A lysine on one of the helices of peptidyl-tRNA hydrolase, our target, offers a binder both a positive tip to pair with and a hydrocarbon stem to lean on. We follow variants of a nanobody modelled against the surface around it. Every structure and every effect on binding here comes from computational prediction, and none is measured.

Target sequence: MNTKQVIVMRTDTDPPMRKGKMIAQGAHASIAFLARQAGKGRLDLTPAQAHWMKSSFAKICLRVDSESDLMALYGQAKAAGLEVHLITDSGKTEFKEPTRTCLAIGPDEVAKIDAITGHLKLL

Starting nanobody: QLQLVESGGGLVQAGGSLRLSCTASGSTPSMGWFRQGPGKEREFVAYIFLSDGSTYYADSVKGRFTISRDNAKNTLYLQMNSLKSEDTAVYYCAADTRPDGEYQDVWGKGTRVTVSS

Structure prediction before any mutation:
Amino acid sequence: MNTKQVIVMRTDTDPPMRKGKMIAQGAHASIAFLARQAGKGRLDLTPAQAHWMKSSFAKICLRVDSESDLMALYGQAKAAGLEVHLITDSGKTEFKEPTRTCLAIGPDEVAKIDAITGHLKLL
Amino acid sequence: QLQLVESGGGLVQAGGSLRLSCTASGSTPSMGWFRQGPGKEREFVAYIFLSDGSTYYADSVKGRFTISRDNAKNTLYLQMNSLKSEDTAVYYCAADTRPDGEYQDVWGKGTRVTVSS
Repeated sequence: MNTKQVIVMRTDTDPPMRKGKMIAQGAHASIAFLARQAGKGRLDLTPAQAHWMKSSFAKICLRVDSESDLMALYGQAKAAGLEVHLITDSGKTEFKEPTRTCLAIGPDEVAKIDAITGHLKLL
Repeated sequence: QLQLVESGGGLVQAGGSLRLSCTASGSTPSMGWFRQGPGKEREFVAYIFLSDGSTYYADSVKGRFTISRDNAKNTLYLQMNSLKSEDTAVYYCAADTRPDGEYQDVWGKGTRVTVSS
């Protein structure tokens, strides 16, 4: 079993995200599959998630140049039954309004994630 | 627990129209339609965000399908026009929820749409 997590970042936002903003948004996306369980006091992990946690812990950062492309990936990941988390910045600091900035897919089997994201360019 | 109930499926001739409904038992931040055709993997159809009304469509249905929501009724709709045999599928409603501080994906049972030639 080979596992990874993918973070897909928009590079077209207005204003453009600075490096620190991208890192913070990506971190939010990456941890979301754990954070959604915080109220339980324990983690219930799938076999693929547990494998990822114990192995390379690989995170691959990819980019898209539109909200439309980001949302298409979100829908495809959901349809495939993959763990996917879309991050919306509230728009209280740098953006004028709430902004969809990035998403994370997985952690899961590389083959399942590549079926959706394998065509995307590295960030 | 949030519950989603789809309705409106049926048999229709190619070129015809159907309107699907999905009633949610509570408020959700976003909802969508998905489908699974015979022998196929489940695929994304359309999605809508409650907060700003933004809509997104799979390329295969753009211009033929329209997603909408009646906030007063907590009901999501999918208007399907110019139906093709390739649209034959079980159609599922799905929503993101955060009951009691936990994030969950919730799926309906599905409603069958059959498009005959």

Numbering runs sequentially along each chain, not by an antibody scheme. The target's lysine is Lys78. At the start it forms salt bridges with binder Asp96 and Asp105 and lies against binder Phe34 and Tyr47. Further along the site, binder Phe49, Asp52, Ser54 and Tyr56 gather around target Arg100. Each variant is made from, and compared with, the baseline, meaning the best design so far. All edits are to the binder.

## Variant 1: L50V and T97Y

Together, L50V and T97Y produce tighter predicted binding. Neither position touches the target consistently, before or after, so contacts do not explain the gain. A smaller, branched valine or a larger tyrosine might adjust the neighbouring interface residues, binder Phe49 and Asp96, but we cannot separate the two edits. Both enter the baseline.

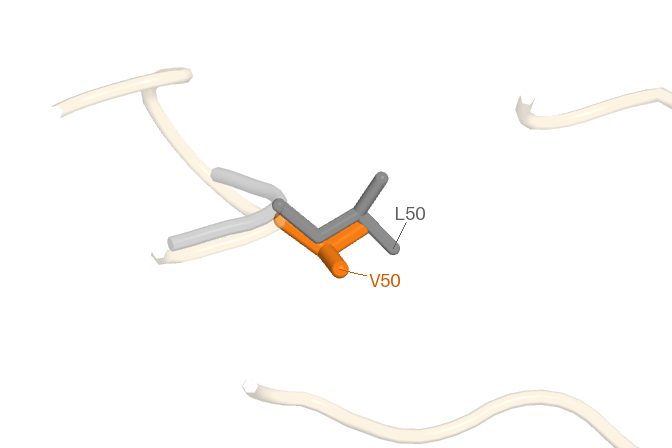
L50V, with the old side chain gray and the new one orange; target residues, blue in these close-ups, are too distant to appear here. The close-ups each come from a single predicted structure, whose polar contacts are dashed; only those that persist from model to model count as bonds in the text.

## Variant 2: Y103E

With Y103E in place, the nanobody is expected to bind about as well as before. Tyr103 rests against target Arg36, and their backbones share a hydrogen bond. Glutamate keeps the packing, loses that bond and forms one to target His85, perhaps an even trade. The baseline keeps tyrosine.

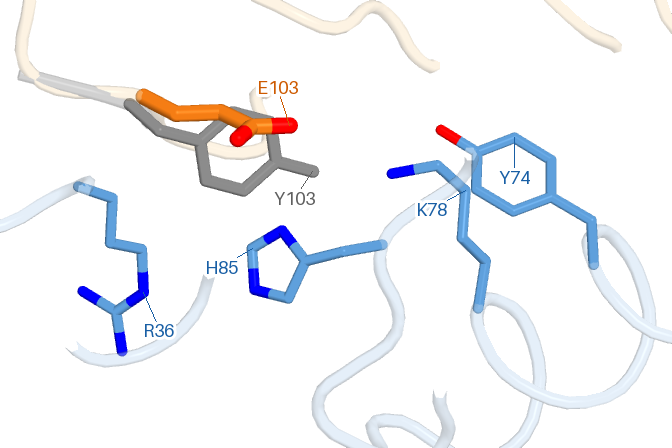
Y103E with target Arg36, Tyr74, Lys78 and His85.

## Variant 3: M31E

Predicted affinity for the M31E variant drops sharply. Neither residue has a lasting contact with the target, so the interface offers no direct explanation. If methionine helps pack the nanobody itself, a charge in its place could disturb the binding loops. Met31 stays.

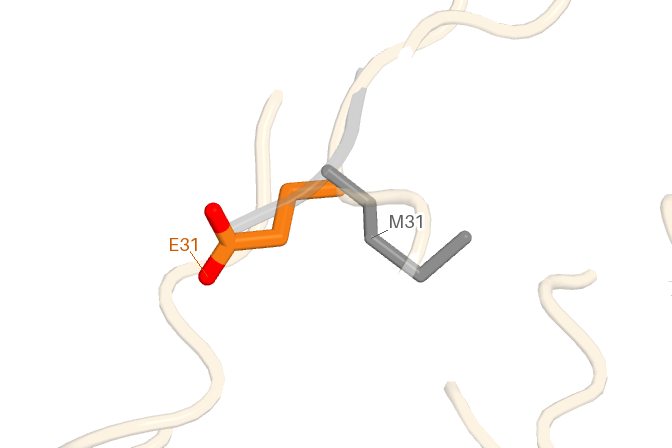
M31E, with no target residue near enough to draw.

## Variant 4: S30G

Computed affinity following S30G turns out essentially unchanged. Position 30 has no regular target partner as serine or as glycine. Elsewhere, binder Glu102 gains a salt bridge to target Lys40, which shows that a new contact need not improve the design as a whole. The baseline is unchanged.

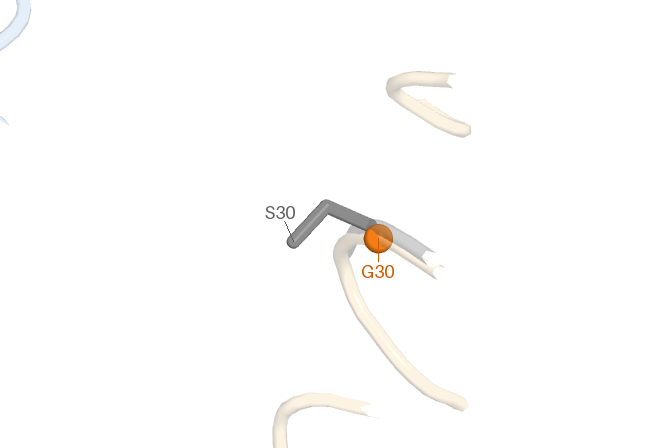
S30G, with no target residue in drawing range.

## Variant 5: F49D and G101P

The pair F49D and G101P produces much weaker predicted binding. In the baseline, Phe49 lies against target Met71, Leu86 and Arg100, while Gly101 just grazes target Ala35 and Arg36. The variant cannot be placed reliably on the target, so its contacts are unknown. Aspartate may suit that largely nonpolar patch poorly, and proline may restrict a loop that glycine leaves flexible. Either could be responsible, and neither is kept.

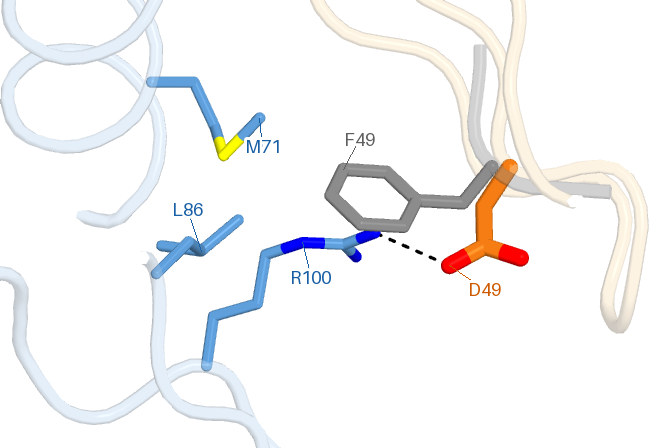
F49D with target Met71, Leu86 and Arg100.

## Variant 6: P29E

With P29E, the nanobody is predicted to bind better. Neither residue engages the target steadily, but binder Trp107 now settles against target Lys78. Removing proline's backbone constraint may let the nanobody seat itself differently, though that is an inference. Glu29 joins the baseline.

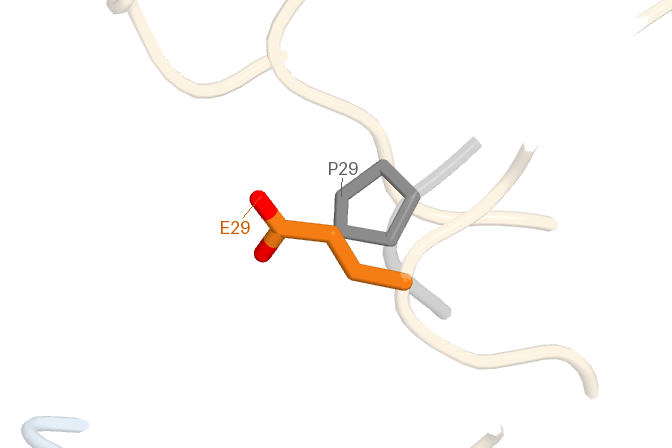
P29E, with no target residue close enough to show.

## Variant 7: Y56N

Predicted affinity for Y56N falls steeply. Tyr56 hydrogen-bonds to target Glu67 and Arg100 and lies across Glu67, Ser68 and Met71. With asparagine, no dependable binding arrangement emerges. Asparagine can form hydrogen bonds too, but probably lacks the reach and broad surface needed here. Tyr56 stays.

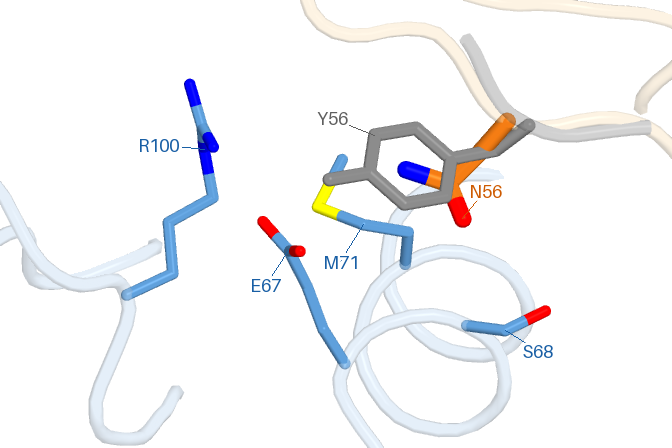
Y56N with target Glu67, Ser68, Met71 and Arg100.

## Variant 8: D52Q

Modelled affinity following D52Q turns out higher. Asp52 forms a salt bridge with target Arg100. Glutamine holds that arginine through a hydrogen bond instead, and also reaches target Pro98, touching it and hydrogen-bonding to its backbone. The longer side chain, whose amide can both donate and accept, appears to make up for the lost charge. Gln52 is carried forward.

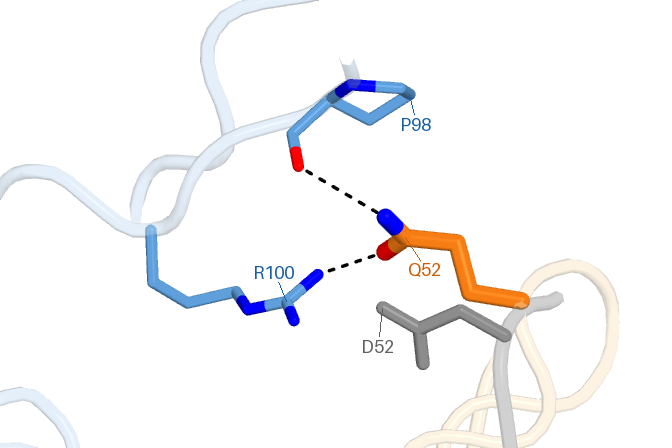
D52Q with target Pro98 and Arg100.

## Variant 9: S54R

S54R produces far weaker predicted binding. Ser54 only brushes target Arg100. Arginine gains a salt bridge to target Glu67 but brings its positive charge close to Arg100, and binder Arg42 loses its packing against target Ala79. Repulsion and a shifted fit plausibly outweigh the new pairing. Ser54 stays.

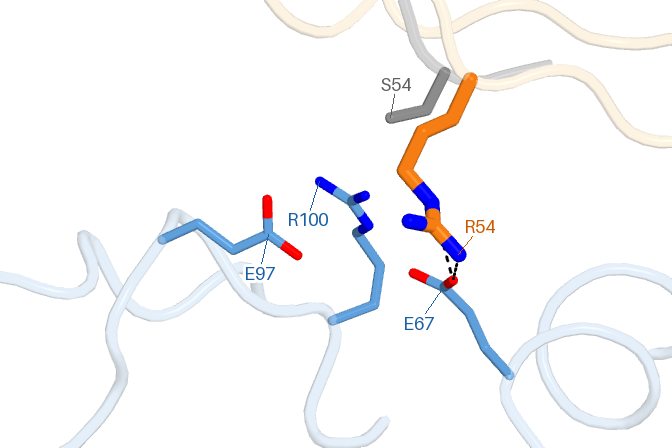
S54R with target Glu67, Glu97 and Arg100.

## Variant 10: S30G

With S30G made on the present baseline, the nanobody is expected to bind better. Position 30 still has no steady target contact, but binder Tyr56 gains packing against target Ser68. The same edit is neutral in variant 4, before Glu29 and Gln52 are present, so its value seems to depend on context, perhaps on the neighbouring proline being gone. Gly30 enters the baseline.

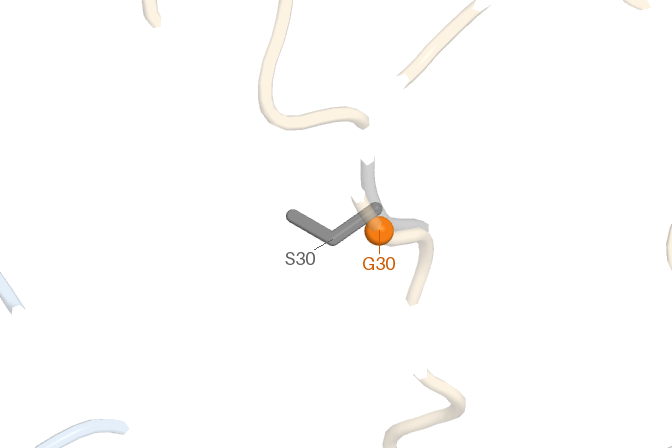
S30G, with no target residue near enough to appear.

## Variant 11: Y56M

Predicted affinity for Y56M goes down by a wide margin. Tyr56 now hydrogen-bonds to target Glu67 and covers Glu67, Ser68 and Met71, whereas the variant's position on the target is uncertain. Methionine offers length and nonpolar surface, but apparently cannot stand in for a flat ring bearing a hydroxyl. The edit is dropped.

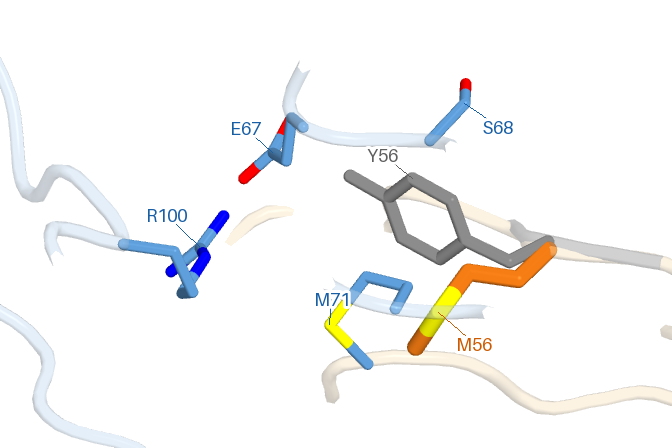
Y56M laid onto the earlier design's pose, with target Glu67, Ser68, Met71 and Arg100.

## Variant 12: E29D and Q52D

Computed affinity following E29D and Q52D turns out much lower. Position 29 has no consistent target contact with either acid. At 52, a salt bridge to target Arg100 replaces the hydrogen bonds to Arg100 and the Pro98 backbone. Undoing variant 8 may contribute, but we cannot apportion the loss between the edits. Neither is kept.

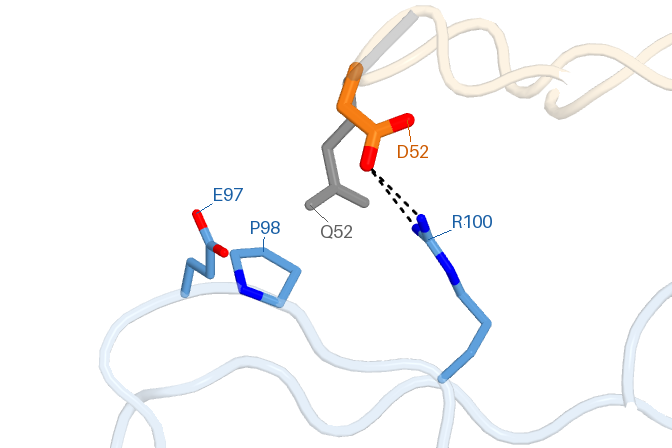
Q52D with target Glu97, Pro98 and Arg100.

## Variant 13: F49M and Q52D

F49M with Q52D leaves predicted binding about the same. Met49 keeps phenylalanine's contact with target Arg100 but not those with Met71 and Leu86, and Asp52 again trades glutamine's hydrogen bonds for the salt bridge. Binder Ser54 and Tyr56 gain hydrogen bonds to target Arg100, binder Glu102 comes against target Arg36, and Tyr56 leaves target Ser68.

These shifts may offset one another. Since variant 12 also carries Q52D, that edit evidently does not force a large loss in every setting. The baseline stands.

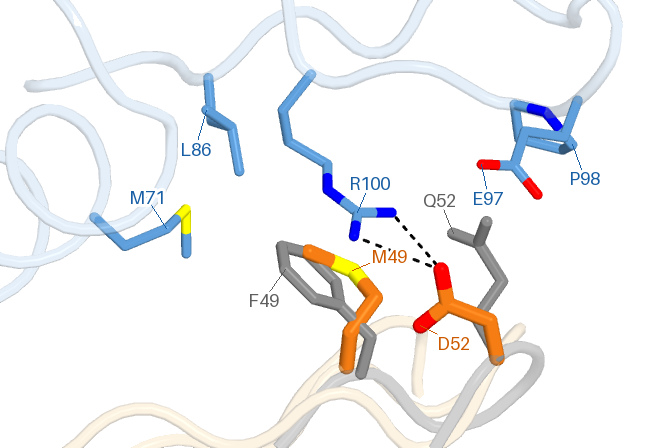
F49M and Q52D with target Met71, Leu86, Glu97, Pro98 and Arg100.

## Variant 14: Q52I

With Q52I, the nanobody is predicted to bind far worse. Isoleucine touches target Pro98, but its side chain cannot make glutamine's hydrogen bonds to that residue's backbone or to Arg100. Binder Phe49 also comes away from target Met71 and Leu86, suggesting that the disturbance spreads along the loop. Gln52 stays.

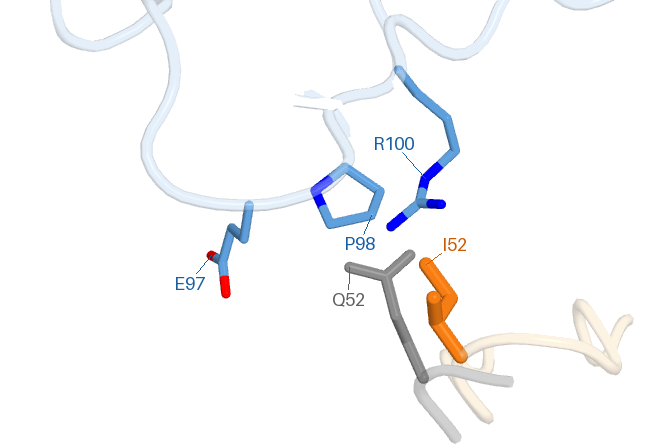
Q52I with target Glu97, Pro98 and Arg100.

## Variant 15: E102A

Predicted affinity for E102A stays roughly level. Glu102 hydrogen-bonds to the backbone of target Gly39, while alanine only skims target Arg36. The bond seems to add little, as often happens when water can satisfy the same groups. The baseline retains Glu102.

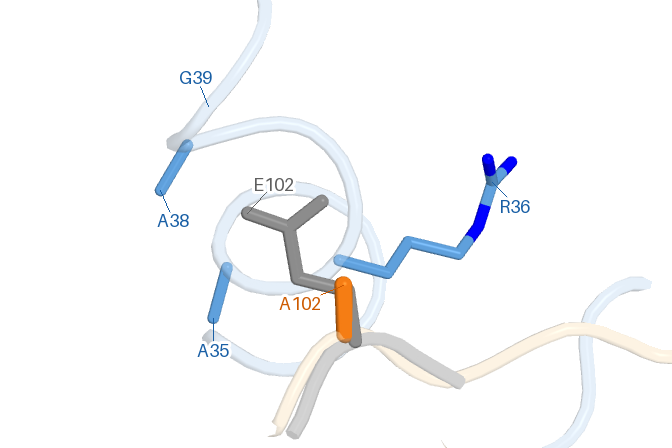
E102A with target Ala35, Arg36, Ala38 and Gly39.

## Variant 16: D96W

Modelled affinity following D96W turns out far lower. Asp96 hydrogen-bonds to target Tyr74 and pairs with the charge of Lys78. Tryptophan removes the negative charge and adds considerable bulk, and the prediction no longer settles on a trustworthy complex. Lost pairing, crowding or both could be the cause. Asp96 stays.

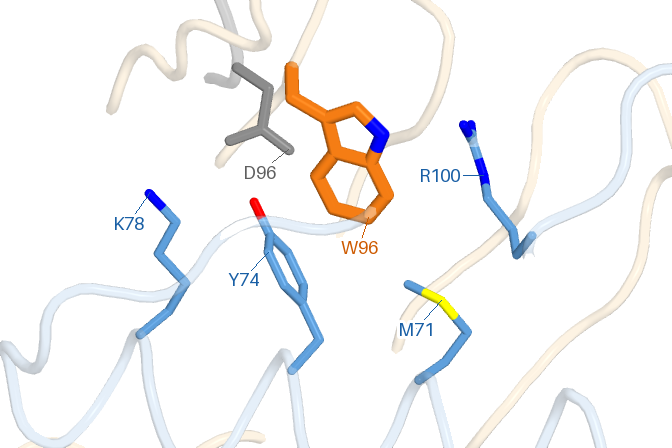
D96W with target Met71, Tyr74, Lys78 and Arg100.

## Variant 17: Y103Q

Y103Q produces weaker predicted binding. In this baseline, Tyr103 lies against target Arg36 and His85 and hydrogen-bonds to Lys78. Glutamine makes only glancing contact with target Arg36, Tyr74, Val84 and His85. The similarly sized glutamate is tolerated on an earlier baseline, where it keeps firm contacts, so the loss may reflect looser engagement more than a strict need for a ring. Tyr103 stays.

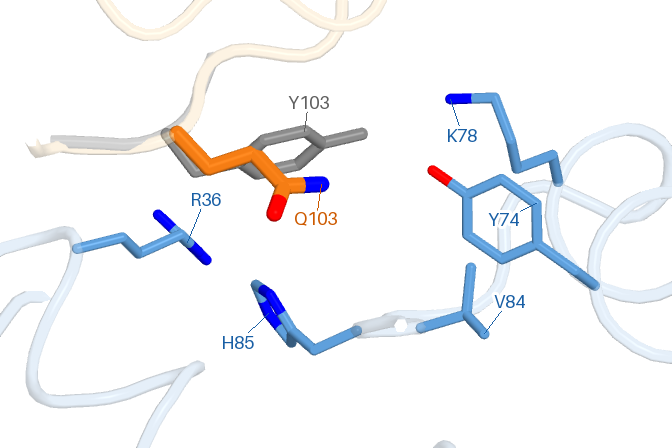
Y103Q with target Arg36, Tyr74, Lys78, Val84 and His85.

## Variant 18: Q52Y

With Q52Y, the nanobody is expected to bind much worse. Tyrosine keeps the hydrogen bond to the backbone of target Pro98 and rests against that residue, but loses the bond to Arg100. Packing also disappears between binder Arg42 and target Ala79, and between binder Tyr103 and target Arg36. As with isoleucine, reaching Pro98 without engaging Arg100 appears insufficient. The edit is dropped.

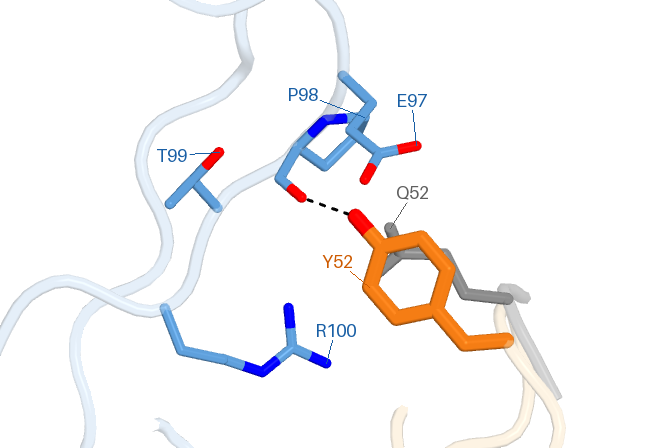
Q52Y with target Glu97, Pro98, Thr99 and Arg100.

## Variant 19: Y56L

Predicted affinity for Y56L falls sharply. Leucine cannot supply tyrosine's hydrogen bond to target Glu67, and its branched shape may fit poorly over Ser68 and Met71. As with asparagine and methionine, the modelled complex is too uncertain to reveal new contacts. Tyr56 stays.

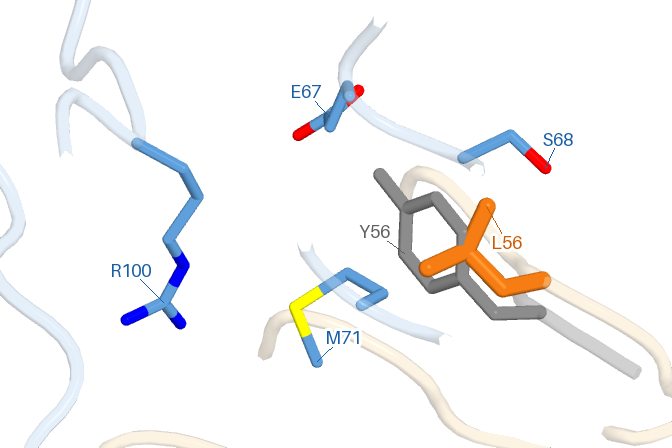
Y56L with target Glu67, Ser68, Met71 and Arg100.

## What the predictions favor

The best design overall is variant 10, which carries P29E, S30G, L50V, D52Q and T97Y. It is predicted to bind far better than the start, and its interface is modelled with confidence.

Final nanobody: QLQLVESGGGLVQAGGSLRLSCTASGSTEGMGWFRQGPGKEREFVAYIFVSQGSTYYADSVKGRFTISRDNAKNTLYLQMNSLKSEDTAVYYCAADYRPDGEYQDVWGKGTRVTVSS

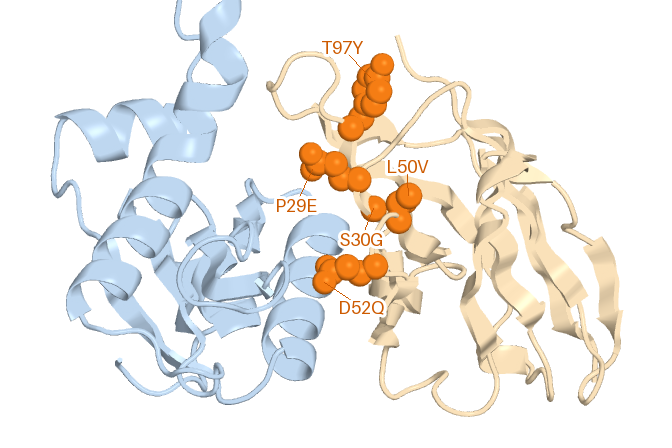
The whole final complex, with the target pale blue, the binder pale orange and side chains that differ from the start as orange spheres.

Around target Lys78, the predictions favor acidic residues set among aromatic ones. Binder Asp96 and Asp105 pair with its charge, Phe34 and Trp107 flank it, and Tyr103 hydrogen-bonds to it. Position 96 appears to want a small acid that also reaches target Tyr74, and position 103 a side chain that stays firmly against target Arg36. Binder Arg42, Phe44 and Tyr47 cover more of the lysine's helix, although they, like positions 34, 105 and 107, are not tested by edits.

Around target Arg100, the predictions favor tyrosine at binder position 56, with its ring over target Met71 and a hydrogen bond to Glu67. Position 52 does best with a polar partner for Arg100, particularly glutamine, which also reaches the target's Pro98 backbone. Phenylalanine suits position 49, though methionine is tolerated alongside Q52D. Position 102 can lose its acid at little predicted cost.

The predictions argue against asparagine or aliphatic residues at 56, isoleucine or tyrosine at 52, arginine at 54, tryptophan at 96 and glutamate at 31. They also favor attention to residues behind the interface: of the edits carried forward, only D52Q touches the target steadily, and the others are best judged in the sequence that will carry them.